# Fitting a minibinder to a Corynebacterium tail assembly chaperone

The surface covered on this Corynebacterium tail assembly chaperone was mostly helical, mixing hydrophobic side chains with polar and acidic ones. An 87-residue minibinder laid its third helix across it, with its first helix alongside. All structures and effects below are a model's predictions, plausible but never measured.

Target sequence: MSAKVFTWTINNGPKAGKTITLPADPVNKLGVGFHRRHRKDSPEEQMWAQVEALADDKNLDLIDTLWPDEFSEFMEAWQGGSMGESNESSES

Starting binder: SEFMEKVEELVDELQKKQFKALKSGSEEAEKEVKKLLKELKEEVKKLAKEGGISDELEDIAEARLQLAYNNFEVLVHMKRQREARNQ

Backbone model:
Amino acid sequence: MSAKVFTWTINNGPKAGKTITLPADPVNKLGVGFHRRHRKDSPEEQMWAQVEALADDKNLDLIDTLWPDEFSEFMEAWQGGSMGESNESSES
Amino acid sequence: SEFMEKVEELVDELQKKQFKALKSGSEEAEKEVKKLLKELKEEVKKLAKEGGISDELEDIAEARLQLAYNNFEVLVHMKRQREARNQ
Repeated sequence: MSAKVFTWTINNGPKAGKTITLPADPVNKLGVGFHRRHRKDSPEEQMWAQVEALADDKNLDLIDTLWPDEFSEFMEAWQGGSMGESNESSES
Repeated sequence: SEFMEKVEELVDELQKKQFKALKSGSEEAEKEVKKLLKELKEEVKKLAKEGGISDELEDIAEARLQLAYNNFEVLVHMKRQREARNQ
């Protein structure tokens, strides 16, 4: 269903070696209802709302185990653009 | 819709600049991201006026740009906290 996914292999903690899978390009994946519900939220609240809207329960459980510095790196990779080390081309 | 396809392109443009700014860590690059946000919101307003786009759809387009910027702002803050801990 999703043409592009973002993956992150956990480095630290009890789930090290497991992989988090989320939709790539999260901002463009959110529907009107998300914006209506969260438009007055703080930037940090909006960040968590995006995680909860786009991650299934399994991936949320994995994200919950991340150490703070690793969570920071994970979010930078996911939210910072096409850093999922994905395809050079979306053509085809 | 054609309008929303253009909006997706504007969000992508902003995020590419955000990625470069996060990678460099430069305050100057961060200021350029904020300047680009303002320019892209004006572009959305212009496109909406020219295309007869409803206020509601224009608001959604601007909200996407703002969300991308809010995410960037949180990421910058988190990265700076990480760097401070590692001094």

Each variant was built on, and compared with, the current lead, meaning the best design up to that point.

## The rim and centre of the interface

After F19M/D59E, the binder was predicted to bind more tightly, and this variant became the current lead. Methionine touched target G80 as phenylalanine had, while neither acid at binder position 59 made steady contact. The contacts left the gain unexplained.

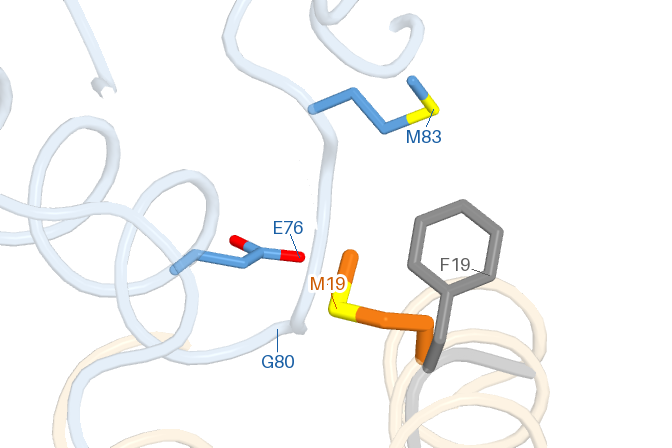
F19M near target E76, G80 and M83, with the old side chain gray, the new one orange and target residues blue. The close-ups each come from a single predicted structure, whose polar contacts are dashed; only those that persist from model to model count as bonds in the text.

What L67E/E83I produced was far weaker predicted binding, with no reliable placement on the target. Binder L67 had nestled among target V27, F34, Q46 and Q50, whereas binder E83 had no steady partner. Burying a charge in a partly hydrophobic pocket was plausibly costly.

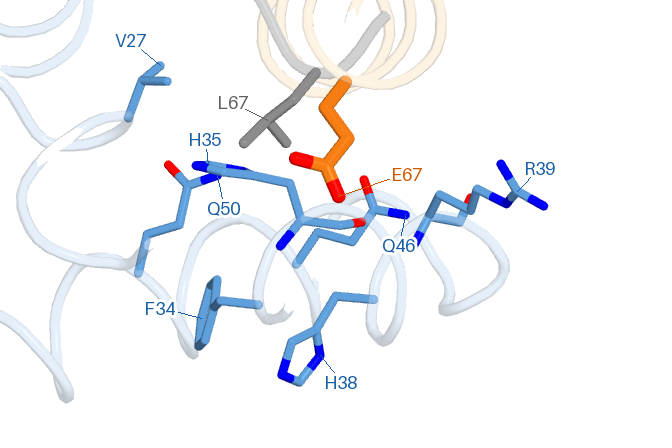
L67E among target V27, F34, Q46 and Q50.

R64I/R82K seemed to diminish the computed affinity. Isoleucine traded arginine's hydrogen bond to the backbone of target L30 for contact with target H35. Lysine formed a salt bridge with target E73 but lost arginine's bonds to target S72 and E76, suggesting that charge alone could not replace the branched guanidinium group.

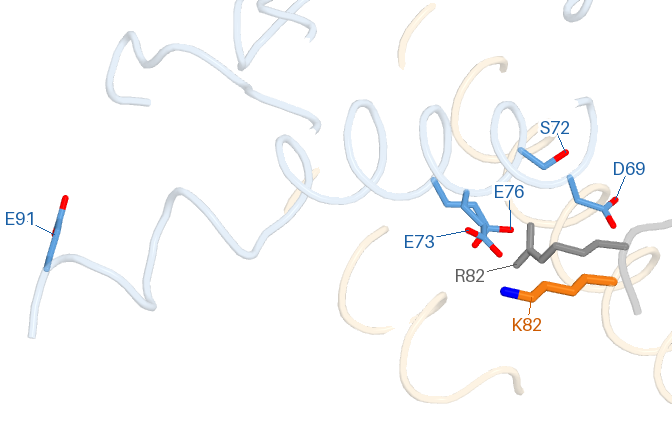
R82K near target S72, E73 and E76.

Per the model, binding after L22N/N70R fell far below the current lead's, and the binder's position became uncertain. Binder L22 had rested against target E76, while binder N70 had touched target P43 and hydrogen-bonded to Q46. Lost nonpolar contact or arginine's bulk could have been responsible.

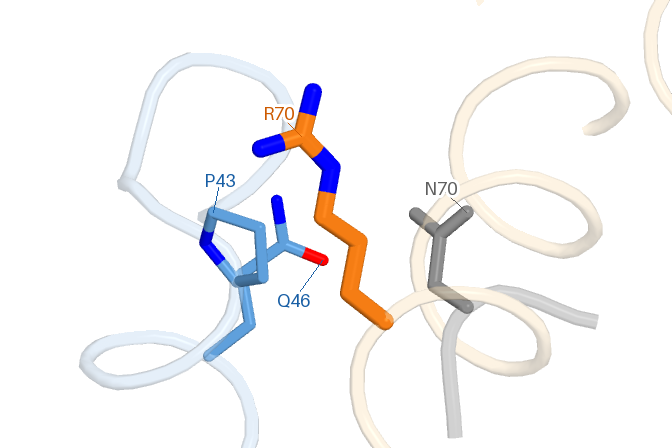
N70R beside target P43 and Q46.

After A63R/R85T, the binder was expected to bind much more loosely, and no dependable complex emerged. Arginine may have been too large where alanine had met target H35, and threonine could not keep binder R85's salt bridge to target D69.

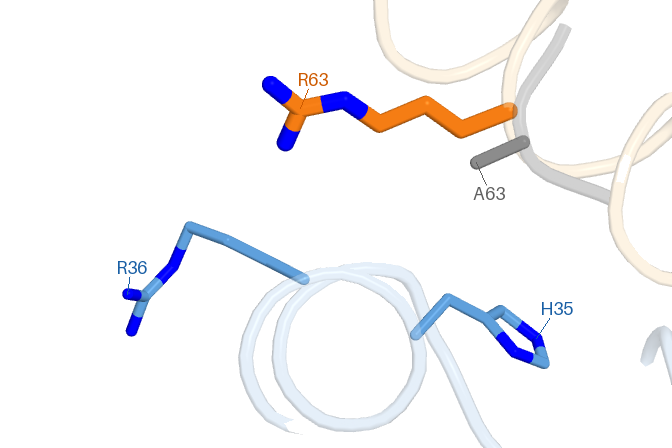
A63R beside target H35 and R36.

## Along the binder's third helix

Q15K/R64E/N70H/L75F produced far weaker predicted binding and no trustworthy arrangement. Binder Q15 had only grazed the target, but binder R64 and N70 had supplied hydrogen bonds, and binder L75 had lain against target M75 and E76. With a charge reversed and two rings added, no single cause stood out.

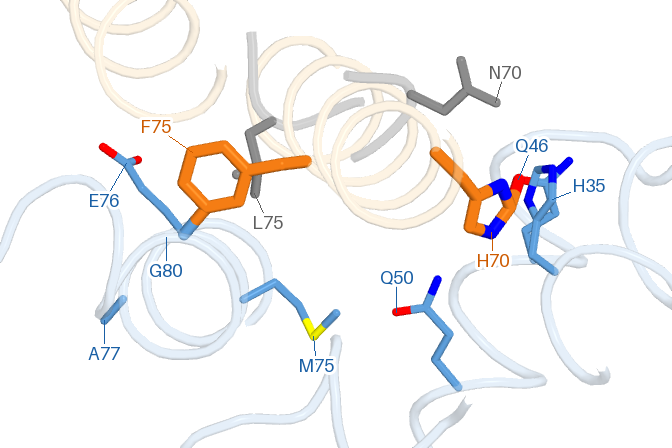
L75F and N70H near target Q46, Q50, M75 and E76.

A63H/L75F/R82Y/E83K seemed to diminish predicted affinity sharply, leaving the binding geometry unresolved. Rings replaced three contacting side chains, perhaps crowding the interface, and tyrosine lacked the charge that had paired binder R82 with target E76.

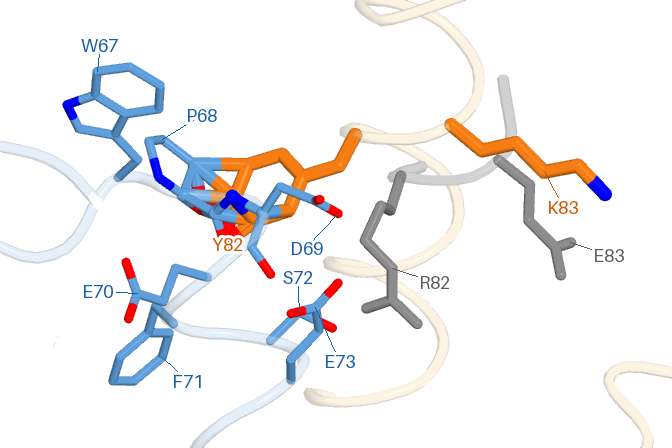
R82Y and E83K near target D69, S72 and E73.

Modelled binding after L22Y/K79H dropped steeply, with no convincing fit. Binder L22 had contacted target E76, which binder K79 had only brushed. Tyrosine's bulk, or the loss of a positive charge near that acid, might have mattered.

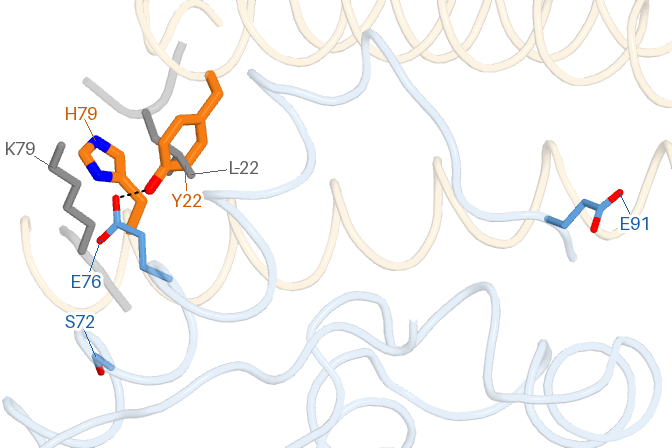
L22Y and K79H near target S72 and E76.

After L67F/L75V, the binder was predicted to bind far more loosely. Phenylalanine kept leucine's partners and added target L30 and H35, while valine added target Q79. However, binder V11 lost target N28, and binder I60 lost target H35. Larger residues can reach more neighbours while fitting less well, as may have happened with this phenylalanine.

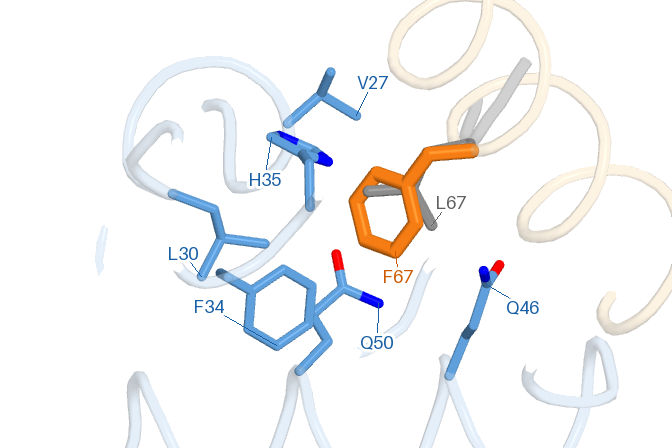
L67F among target V27, L30, F34 and H35.

The result of E8S/R82H was weaker predicted binding. Serine scarcely reached target N28, which glutamate had lain against. Histidine hydrogen-bonded to target D69 but gave up arginine's links to target S72, E73 and E76, and binder N86 lost its own bond to D69. A shorter, mostly neutral side chain probably served this acidic patch poorly.

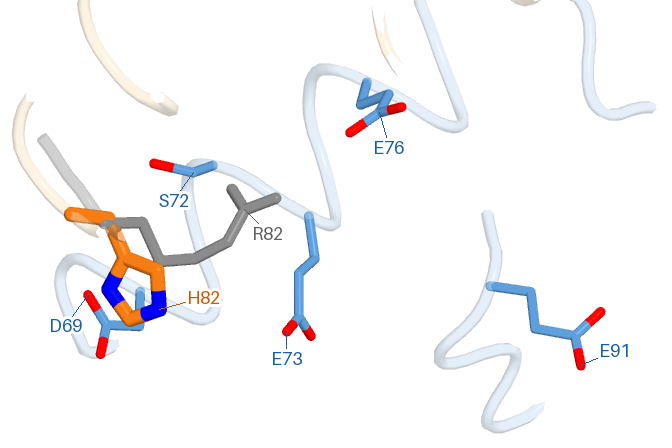
R82H near target D69, S72, E73 and E76.

## The surface around target V27 and Q46

V11L/N70Y seemed to cut the computed affinity severely, and the model could not place the binder with confidence. Both mutations enlarged contacting residues: binder V11 had met target V27 and N28, and binder N70 had met target P43 and Q46. Either site may have lacked room.

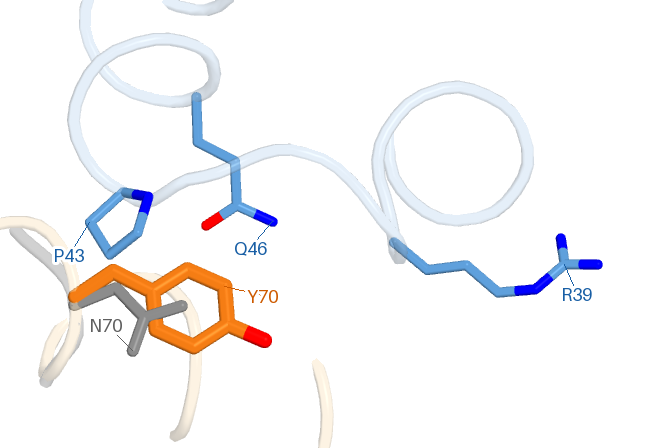
N70Y, laid onto the earlier design's pose, near target R39, P43 and Q46.

Per the model, binding after E9L/L67G moved far downward, without a credible docking position. Binder E9 had made no steady contact with the target. Glycine removed the side chain that had filled the pocket by target V27 and F34, and may also have loosened the helix.

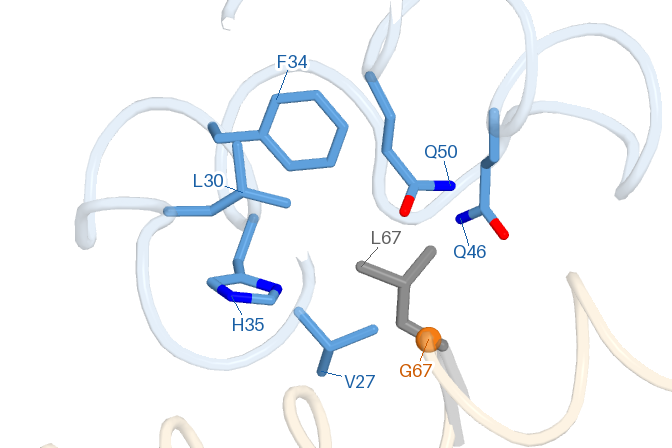
L67G, laid onto the earlier design's pose, near target V27, F34, Q46 and Q50.

After E8M/D12E, the binder was expected to bind about as before, so the current lead stayed. Methionine kept contact with target N28 and added target M1, while glutamate still left a negative charge near target D25. This edge appeared to tolerate some change.

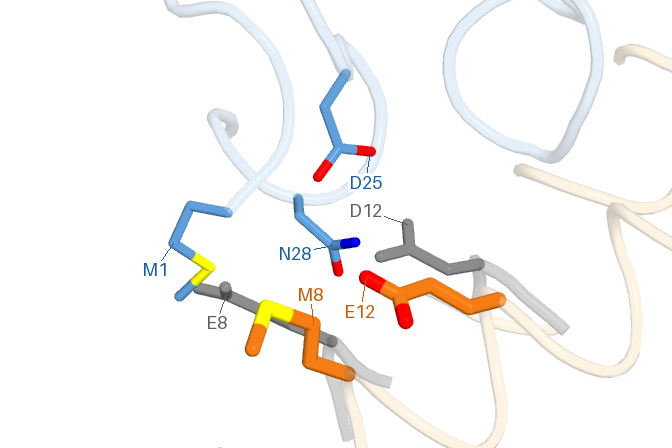
D12E and E8M near target M1, D25 and N28.

What E8F/I60L/R64M/A68V produced was weaker predicted binding. Binder positions 60 and 68 kept their partners, but phenylalanine only skimmed target N28, and methionine shifted to target H35 without replacing arginine's hydrogen bond. Binder V11 and L67 both lost target V27, so the added hydrophobic groups apparently brought no snugger fit.

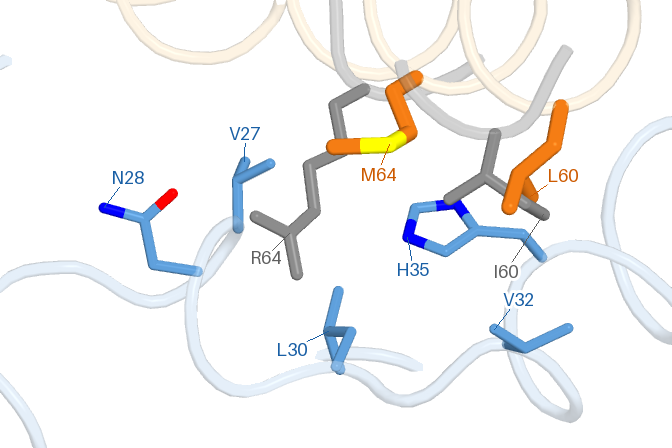
R64M and I60L near target V27, L30, V32 and H35.

E8T/I60V/N70S/L75P seemed to diminish modelled affinity greatly. Threonine and serine preserved their predecessors' contacts, including the hydrogen bond to target Q46, but valine lost target H35 and proline lost target M75. Proline, which lacks a backbone NH, may also have distorted the third helix.

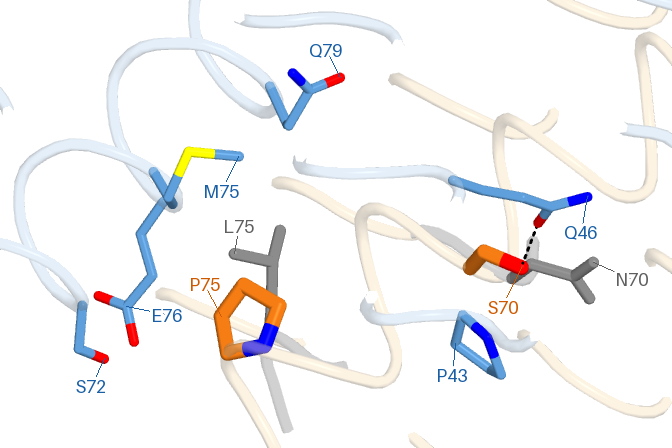
L75P and N70S near target P43, Q46, M75 and E76.

Predicted binding after E8K/I60T/L67M/N71D fell well short of the current lead's. Lysine hardly touched the target, threonine lost target H35, and methionine gained target L30 and H35 while losing Q46. Aspartate kept asparagine's hydrogen bond to target Q50 but not to Q79, possibly because its side chain could only accept such bonds.

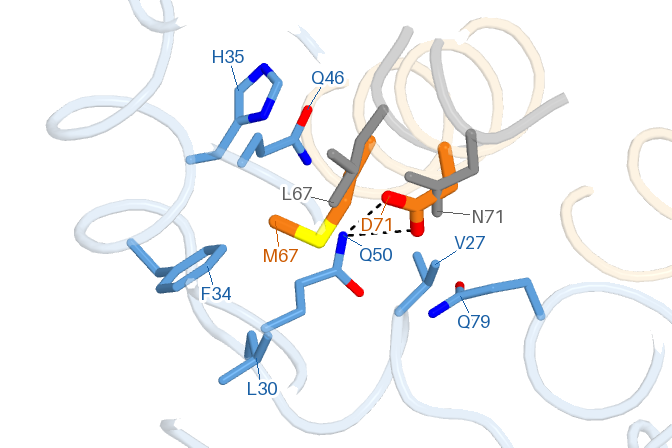
L67M and N71D near target F34, Q46, Q50 and Q79.

## Around target H35 and E76

After R64N/K79R, the binder was predicted to bind more tightly, and both mutations were carried forward. Asparagine gave up arginine's contacts with target V27, N28 and L30 but hydrogen-bonded to target H35. Binder R79 formed a salt bridge with target E76, which lysine had merely grazed. Either new bond could explain the gain, and the backbone bond to target L30 was evidently dispensable.

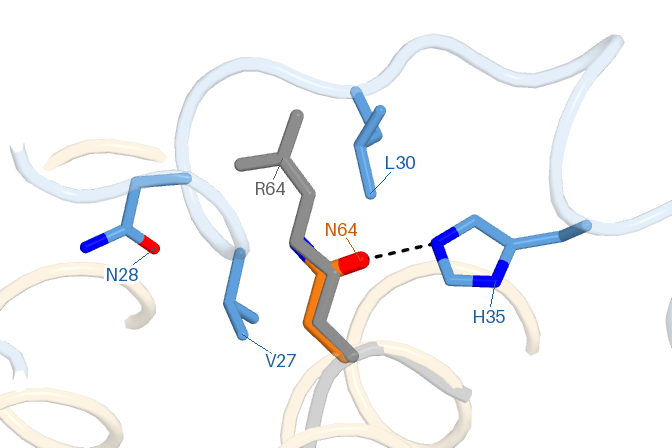
R64N near target V27, N28, L30 and H35.

Q15T/I60F/A63D/A68Q produced tighter predicted binding and became the current lead. Threonine settled against target G80, and phenylalanine spread from target V32 onto G31 and H35. Aspartate kept alanine's contact with target H35, while glutamine retained target V27 and added a hydrogen bond to the backbone of target Q79. Broader packing and this bond plausibly outweighed losses elsewhere, including binder D12's bond to target N28, though no mutation was tested alone.

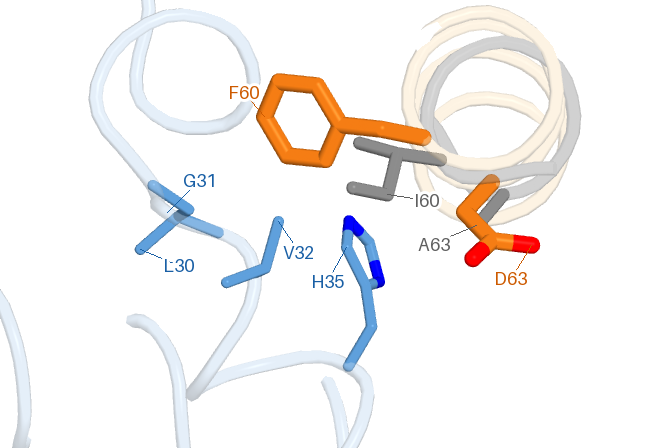
I60F and A63D near target G31, V32 and H35.

## What this target wants

The best design combined F19M/D59E, R64N/K79R and Q15T/I60F/A63D/A68Q. It had a confidently modelled interface and was predicted to bind far better than the starting binder.

Final binder: SEFMEKVEELVDELTKKQMKALKSGSEEAEKEVKKLLKELKEEVKKLAKEGGISDELEEFAEDNLQLQYNNFEVLVHMRRQREARNQ

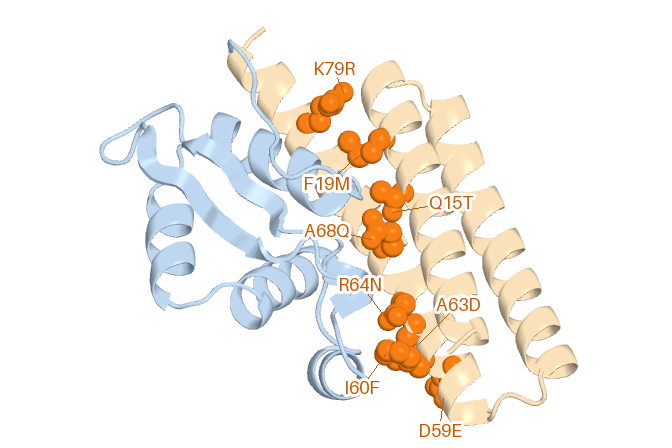
The final complex, with the target pale blue, the binder pale orange and side chains that differ from the start as orange spheres.

Because mutations always came in groups, the preferences at individual positions remained inferences. The predictions favored an interface carried by the binder's third helix, with leucine at 67 in the pocket by target V27 and F34, and leucine at 75 against target M47 and M75. Binder V74 and M78 extended this hydrophobic strip but were never varied.

Among polar residues, the predictions favored neutral amides at binder positions 64, 68, 70 and 71, hydrogen-bonding to target H35, Q46, Q50 and Q79. Arginines at binder positions 79, 82 and 85 suited the acidic patch around target D69 and E76. At the edges, binder F60 covered target V32 and H35, binder T15 and M19 met target G80, and binder L22 lay against target E76.

The predictions argued against replacing the leucines at binder positions 22, 67 and 75, putting arginine or rings at 63 or 70, and giving up arginine at 82. Overall, they favored well-fitted side chains with matched polar partners over simply adding bulk.